The target was a polymerase nucleotidyl transferase domain-containing protein from the Terrabacteria group.

Target sequence: MEKRIRDELNILKDIIVDTVPVEQIFLFGSYINGTPHADSDLDIYVVIPENTDIREIDAMKLIHRAIRDKKTMPVDVIVSKRNKFNQRKSTPTIERQIAQEGLLLYG

Starting antibody Fv, with heavy (HC) and light (LC) chains each numbered sequentially: VH: EVQLVQSGAEVKKPGSSVKVSCKASGYTFEYYTISWVRQAPGQGLEWMGVILIFLGTTNYAQKFQGRVTITADESTSTAYMELSSLRSEDTAVYYCARLQKSGAVTADYWGQGTLVTVSS VL: NFMLTQPHSVSESPGKTVTISCTRSSGSIDDGPVQWYQQRPGSAPTTVIYEYNKRPSGVPDRFSGSIDSSSNSASLTISGLKTEDEADYYCQSYDSSSRVLVFGGGTKLTVL

Backbone model:
């Protein structure tokens, strides 16, 4: 993976960790298991603690706002609390694919 | 086939440093994390720290903070653990272990171990 | 951080079943997946169970893992015990708050 993309991911990881409580961050999608092209998004999955006082959707909005002026390429962010992630990774879901094949950025 | 091959045994004096290498093969080195675990004679496994190679970030057990440095060289697919200010209690077998991608909490392959003996 | 407590030793006869416990001292056993490692004398550890109850490829199905949330513990069960199963066994979990791996003290399995 290009150094430019790694540097971008490191910056995004730092911003996310500073924005919401975070247990884990994964990179998934075409950059990990596929054929990325110039228009490919960085697909990021954030696991937050179950006892976090904000909703998943609100955490996602806070993260998008925090990274907006720092990102240099398209970024999609999914946020789940720990129990939802753990439940979904045991069935045929994107969470299982992420747990098996995703690239850990934080945790 | 995934393999982790560590450097050979070392004999060190108190106060010195040791740097153990762990050469990986059979997989994409920078996409995994490497953890270091030691085992004193007759004792259990003790976690020392981890490197997330892709981003170059590390996390160390509090006991070793300030004495341990974990690094990696992607061009040679080799991880390193350096432990400084050695004392006799640091006599142990030092293992590297690759952690699974799925959260970097499960070791799936272990190196053969490196005996470090600290004696005067 | 929490501690993982294992019995110091267990023993059983060939062909029988043995269970090794791993009890978490604080927080829930459900909060961090539990792995089990086998270590024969003079050898590196190998993984026999990960994520509570999953077996790596090549590990026989007579090795199984389970949890009991009410006792806050995980267990490794070895059925059809063979002399080659004589080894030290370590449980391991993860403390997400400090991002550290935690090992149990280890259990020596003797096959008599």

All structures and binding effects here are model predictions, and experiments might show otherwise.

## Design 1

With HC Gly103→Arg and LC Arg99→Lys, the binder was predicted to associate about as readily as the starting antibody, which remained the incumbent, or best design so far. In CDR-H3, Arg103 formed a salt bridge with target Glu23 but approached the like charge of target Arg82. In CDR-L3, Lys99 still lay against target Tyr106 but lost arginine's hydrogen bond to it and contact with Gly107. Gains and losses may have cancelled.

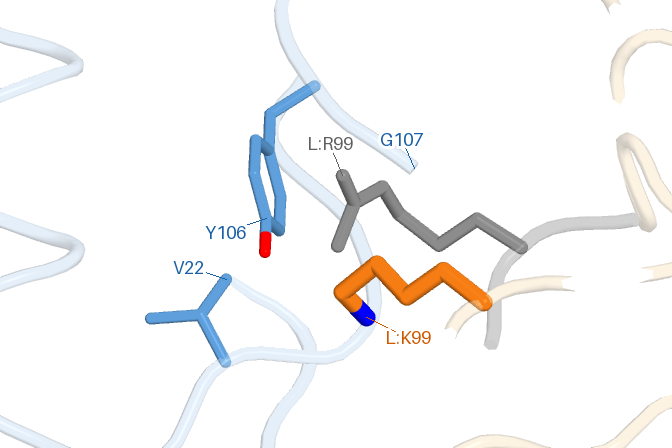
LC Arg99→Lys, with the old side chain gray, the new one orange, and target Val22, Tyr106 and Gly107 blue. Here and below, any dashes link polar atoms that lie close in one sampled model; some don't hold up in repeat predictions, and the text doesn't count them.

## Design 2

HC Ser102→Ile, in CDR-H3, was expected to weaken the complex. Both side chains rested against target Ala99, so the added hydrophobic bulk found no new partner. The contacts did not explain the loss.

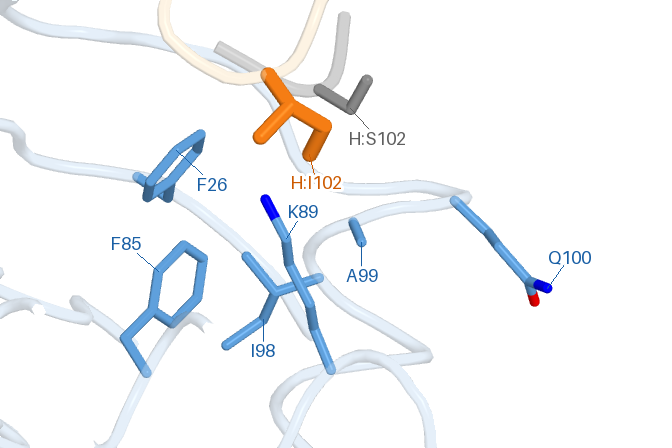
HC Ser102→Ile near target Phe26, Lys89 and Ala99.

## Design 3

Carrying HC Phe54→Ser, the binder formed a weaker predicted interaction than the incumbent. This CDR-H2 ring had touched target Met1, Arg6, Leu9, Leu103 and Leu105. Serine packed against only Leu103, with hydrogen bonds from its own backbone to target Arg6 and to the backbone of target Leu104. These apparently could not replace the lost nonpolar packing.

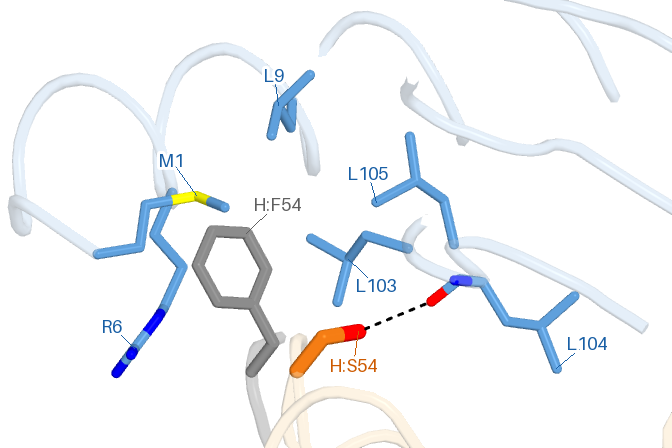
HC Phe54→Ser among target Met1, Arg6, Leu9, Leu103 and Leu105.

## Design 4

In the variant combining HC Ser102→Arg, LC Asp31→Asn and LC Arg99→Asn, modelled binding was about as strong as in the incumbent. HC Arg102 still met target Ala99. In CDR-L1, Asn31 replaced a salt bridge to target Arg82 with a hydrogen bond and packing, while LC Asn99 kept only the hydrogen bond to target Tyr106. Neutral amides thus preserved both polar partnerships.

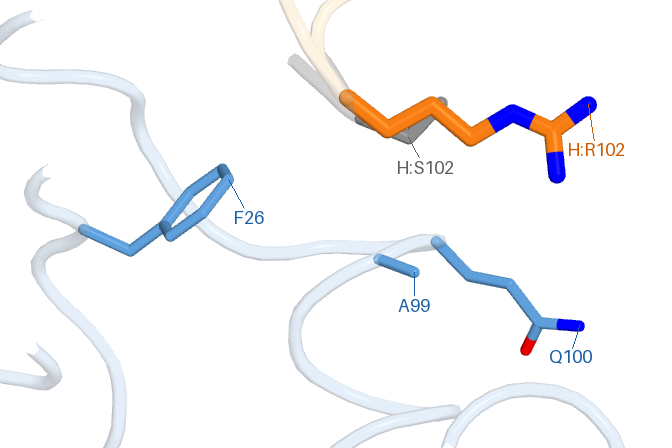
HC Ser102→Arg beside target Phe26, Ala99 and Gln100.

## Design 5

With HC Ser102→Lys and LC Arg99→Lys, the binder was predicted to associate less readily than the incumbent. HC Lys102 scarcely reached target Ala99. LC Lys99 traded the hydrogen bond to target Tyr106 for one to the Glu23 backbone and lost contact with Gly107. Either mutation could have been responsible.

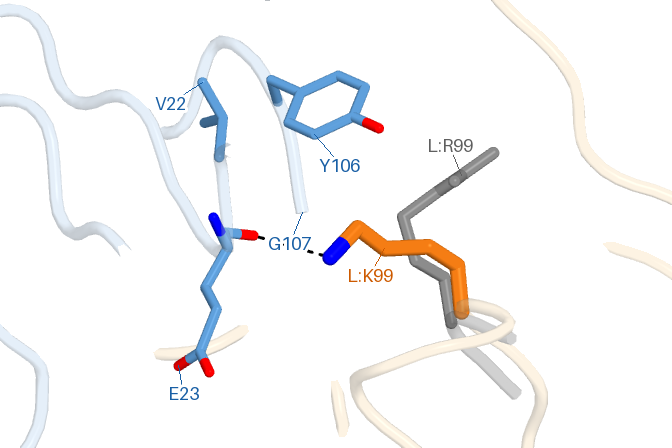
LC Arg99→Lys near target Glu23, Tyr106 and Gly107.

## Design 6

HC Leu55→Pro and HC Gly103→Ala were together expected to weaken the complex greatly. HC Leu55 had lain against target Asn10, Lys13 and Leu105, whereas HC Gly103 had only grazed target Gln24. The variant could not be placed reliably. Proline, which restricts the backbone and lacks leucine's reach, may have disrupted CDR-H2, although its effect was not isolated.

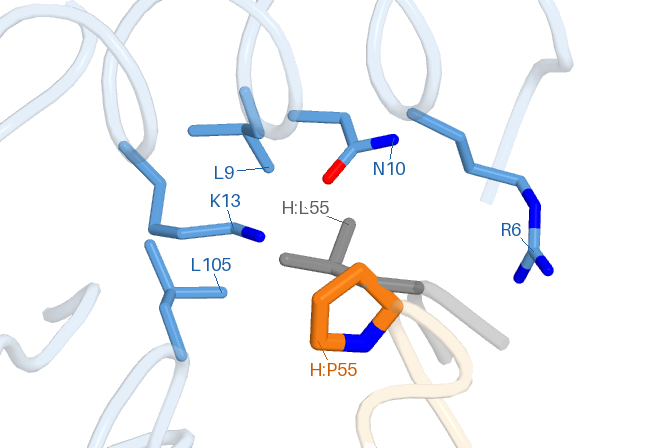
HC Leu55→Pro with target Asn10, Lys13 and Leu105.

## Design 7

Carrying HC Tyr31→Phe, in CDR-H1, the binder roughly matched the incumbent in computed affinity. The ring kept its contact with target Leu103 and added Ile32, suggesting that the hydroxyl was dispensable beside these nonpolar residues. The mutation was not retained.

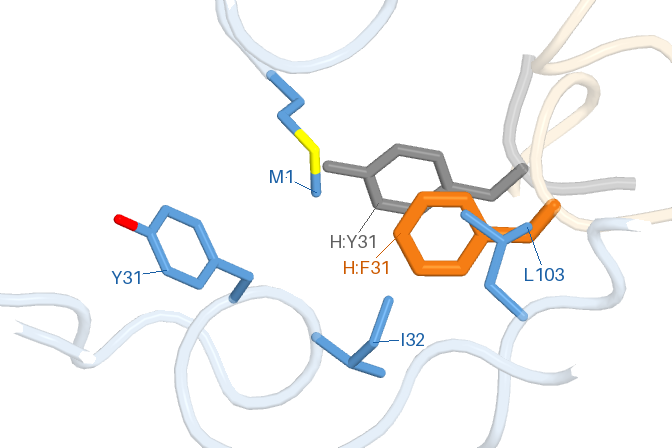
HC Tyr31→Phe beside target Ile32 and Leu103.

## Design 8

In the variant with HC Lys101→Asn, HC Gly103→Gln and LC Tyr94→Glu, predicted binding was about as strong as in the incumbent, which stayed. All three original residues had made only glancing contacts. HC Asn101 gained a hydrogen bond to the backbone of target Gly102, but HC Gln103 merely brushed target Gln24 and Lys89, and LC Glu94 found no lasting partner.

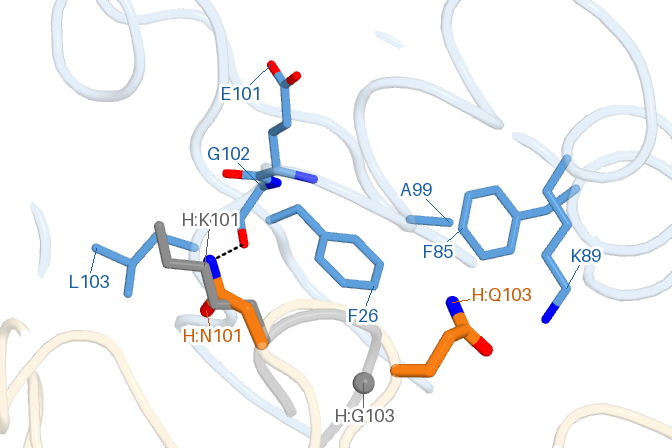
HC Lys101→Asn and Gly103→Gln near target Phe26, Lys89 and Gly102.

## Design 9

The HC Thr57→Trp variant was predicted to associate more readily than the incumbent, and replaced it. Threonine had hardly reached target Asn10 and Lys13, whereas the large indole lay against target Tyr106 and Gly107, probably helping by extending the surface covered by CDR-H2. Elsewhere, LC Arg99 gained a hydrogen bond to the backbone of target Val22, and HC Leu52 lost its packing against target Leu105.

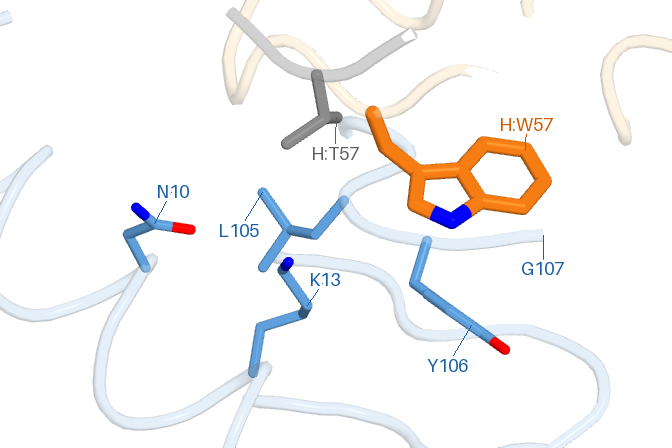
HC Thr57→Trp with target Asn10, Lys13, Tyr106 and Gly107.

## Design 10

HC Ala104→Tyr and LC Tyr94→Asp were expected to leave the complex about as stable, and were not kept. Despite its size, HC Tyr104 only exchanged a faint contact with target Leu104 for faint ones with Lys89 and Ala99. LC Asp94 lost tyrosine's slight touch on target Gly107. LC Arg99 shifted a hydrogen bond from the target backbone at Val22 to Gly107 and stopped packing against Tyr106.

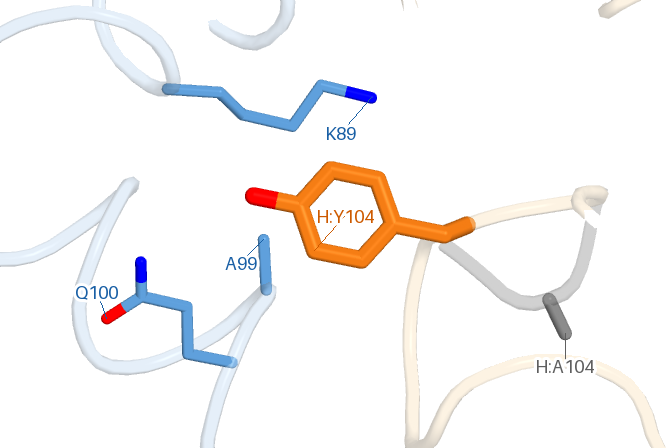
HC Ala104→Tyr near target Lys89, Ala99 and Gln100, with the old binder superimposed on the new pose.

## Design 11

Carrying HC Leu99→Ala and LC Ser96→Tyr, the binder formed a stronger predicted interaction and became the incumbent. In CDR-L3, serine had only skirted target Glu23 and Arg82, but tyrosine packed against Glu23 and Gln24, a polar surface plausibly suited to a ring bearing a hydroxyl. HC position 99 made no stable target contact before or after, though it could have acted through the shape of CDR-H3.

Relative to Design 9, the variant also gained packing of HC Ser102 against target Ala99, a salt bridge from LC Asp31 to target Arg82, and a hydrogen bond from LC Arg99 to the backbone of target Gly107.

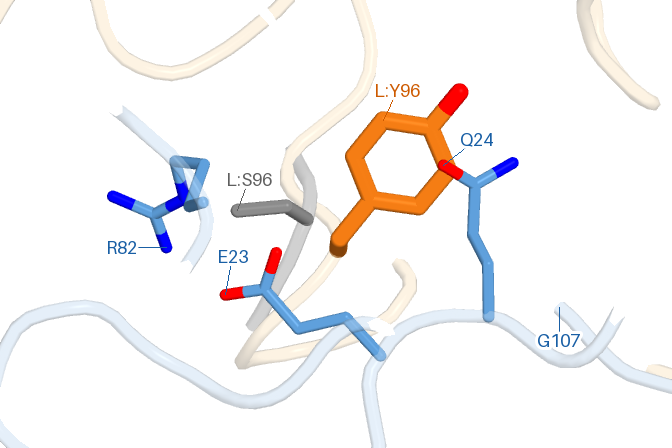
LC Ser96→Tyr beside target Glu23, Gln24 and Arg82.

## Design 12

In the variant with HC Tyr32→Asp, HC Gly103→Thr and LC Ser97→Gly, modelled binding was stronger than in the incumbent, and all three mutations were carried forward. Their own contacts explained little: HC Asp32 stayed off the target, HC Thr103 grazed target Leu104 as glycine had, and LC Gly97 just reached target Glu23.

The benefit may have been indirect. HC Glu30 gained a salt bridge to target Arg6 and a hydrogen bond to the Met1 backbone, while LC Tyr96 added packing against target Arg82. In exchange, HC Ser102 lost its packing against target Ala99, LC Asp31 its salt bridge, and LC Arg99 a hydrogen bond to the backbone of target Glu23.

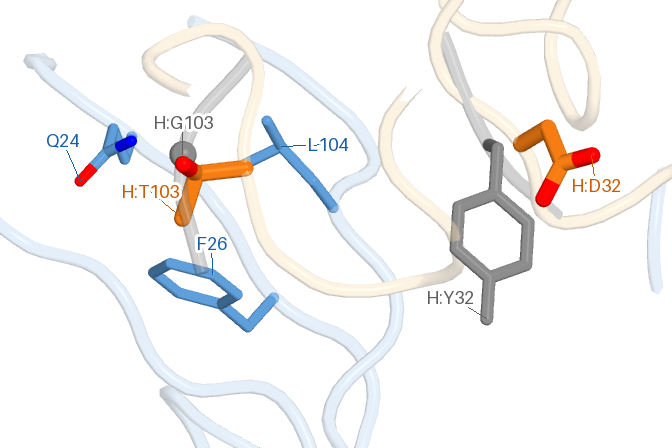
HC Gly103→Thr and Tyr32→Asp with target Gln24, Phe26 and Leu104.

## Design 13

With HC Leu52→His, HC Phe54→His and LC Tyr96→Asn, the binder was predicted to associate far less readily than the incumbent. The two HC residues had covered a largely hydrophobic patch including target Leu103 through Tyr106, and LC Tyr96 had covered target Glu23, Gln24 and Arg82. No dependable binding arrangement emerged, plausibly because three packing residues became more polar at once.

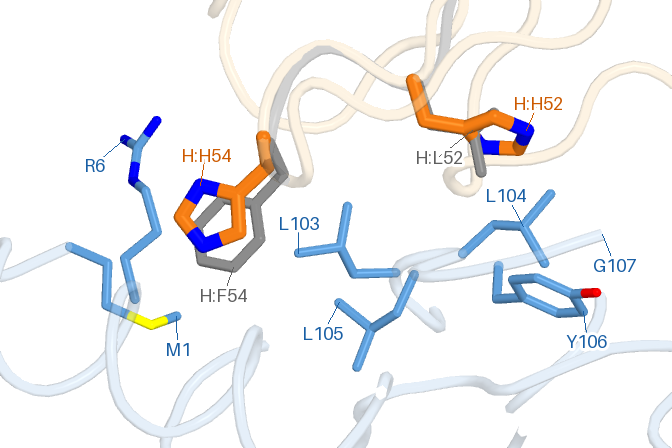
HC Phe54→His and Leu52→His near target Arg6 and Leu103 through Tyr106, with the variant superimposed on the earlier pose.

## Design 14

HC Tyr31→Glu and LC Tyr96→Phe were together expected to weaken the complex greatly. HC Glu31 still touched target Leu103, but setting a carboxylate against a nonpolar side chain probably carried a desolvation cost. LC Phe96 kept target Gln24 and Arg82 while losing Glu23, so both mutations may have contributed.

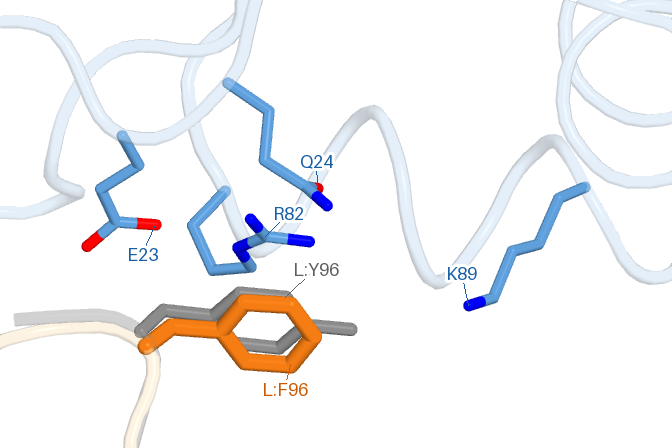
LC Tyr96→Phe among target Glu23, Gln24, Arg82 and Lys89.

## Design 15

Carrying HC Leu52→Val and LC Tyr96→Phe, the binder formed a weaker computed interaction than the incumbent. The shorter valine kept target Leu104 and Leu105 but no longer reached Tyr106. LC Phe96 retained all three of tyrosine's packing partners, and HC Ala104 gained packing against target Leu104. Valine's lost reach, the missing hydroxyl, or both could explain the decline.

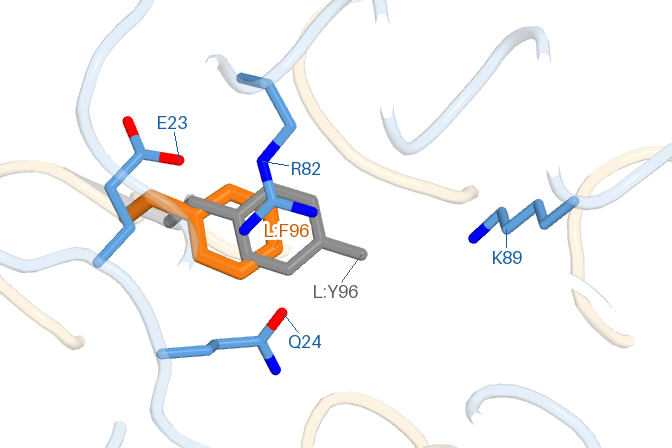
LC Tyr96→Phe beside target Glu23, Gln24 and Arg82.

## The final design

Design 12 was the best overall, with far stronger predicted binding than the start. It carried HC Tyr32→Asp, Thr57→Trp, Leu99→Ala and Gly103→Thr, together with LC Ser96→Tyr and Ser97→Gly, and its interface was modelled with confidence.

Final sequence: VH: EVQLVQSGAEVKKPGSSVKVSCKASGYTFEYDTISWVRQAPGQGLEWMGVILIFLGWTNYAQKFQGRVTITADESTSTAYMELSSLRSEDTAVYYCARAQKSTAVTADYWGQGTLVTVSS VL: NFMLTQPHSVSESPGKTVTISCTRSSGSIDDGPVQWYQQRPGSAPTTVIYEYNKRPSGVPDRFSGSIDSSSNSASLTISGLKTEDEADYYCQSYDYGSRVLVFGGGTKLTVL

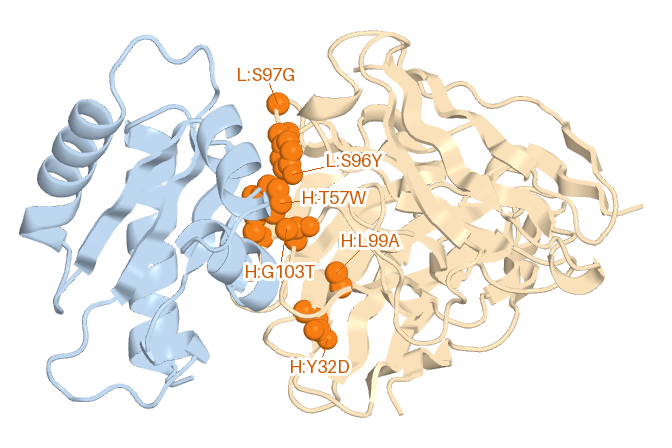
The final complex, with the target pale blue, the binder pale orange and the mutated side chains as orange spheres.

The predictions favored large hydrophobic side chains in CDR-H2: HC Leu52, Phe54, Leu55 and Trp57 together covered target Leu103 through Gly107 and the helix bearing Arg6 and Leu9. Trp57 was the only improvement traced to a single mutation. Aromatic rings also appeared to suit HC position 31, against target Leu103, and LC position 96, where tyrosine met target Glu23, Gln24 and Arg82. Around this packing, HC Glu30 and framework Glu74 paired with target Arg6, while LC Arg99 hydrogen-bonded to target Tyr106 and the Val22 backbone.

The predictions argued against shrinking the CDR-H2 side chains or making them polar, and against isoleucine at HC position 102. Proline at HC position 55 and glutamate at HC position 31 also looked risky, although each was tried only in combination. No design that added positive charge to CDR-H3 improved predicted binding.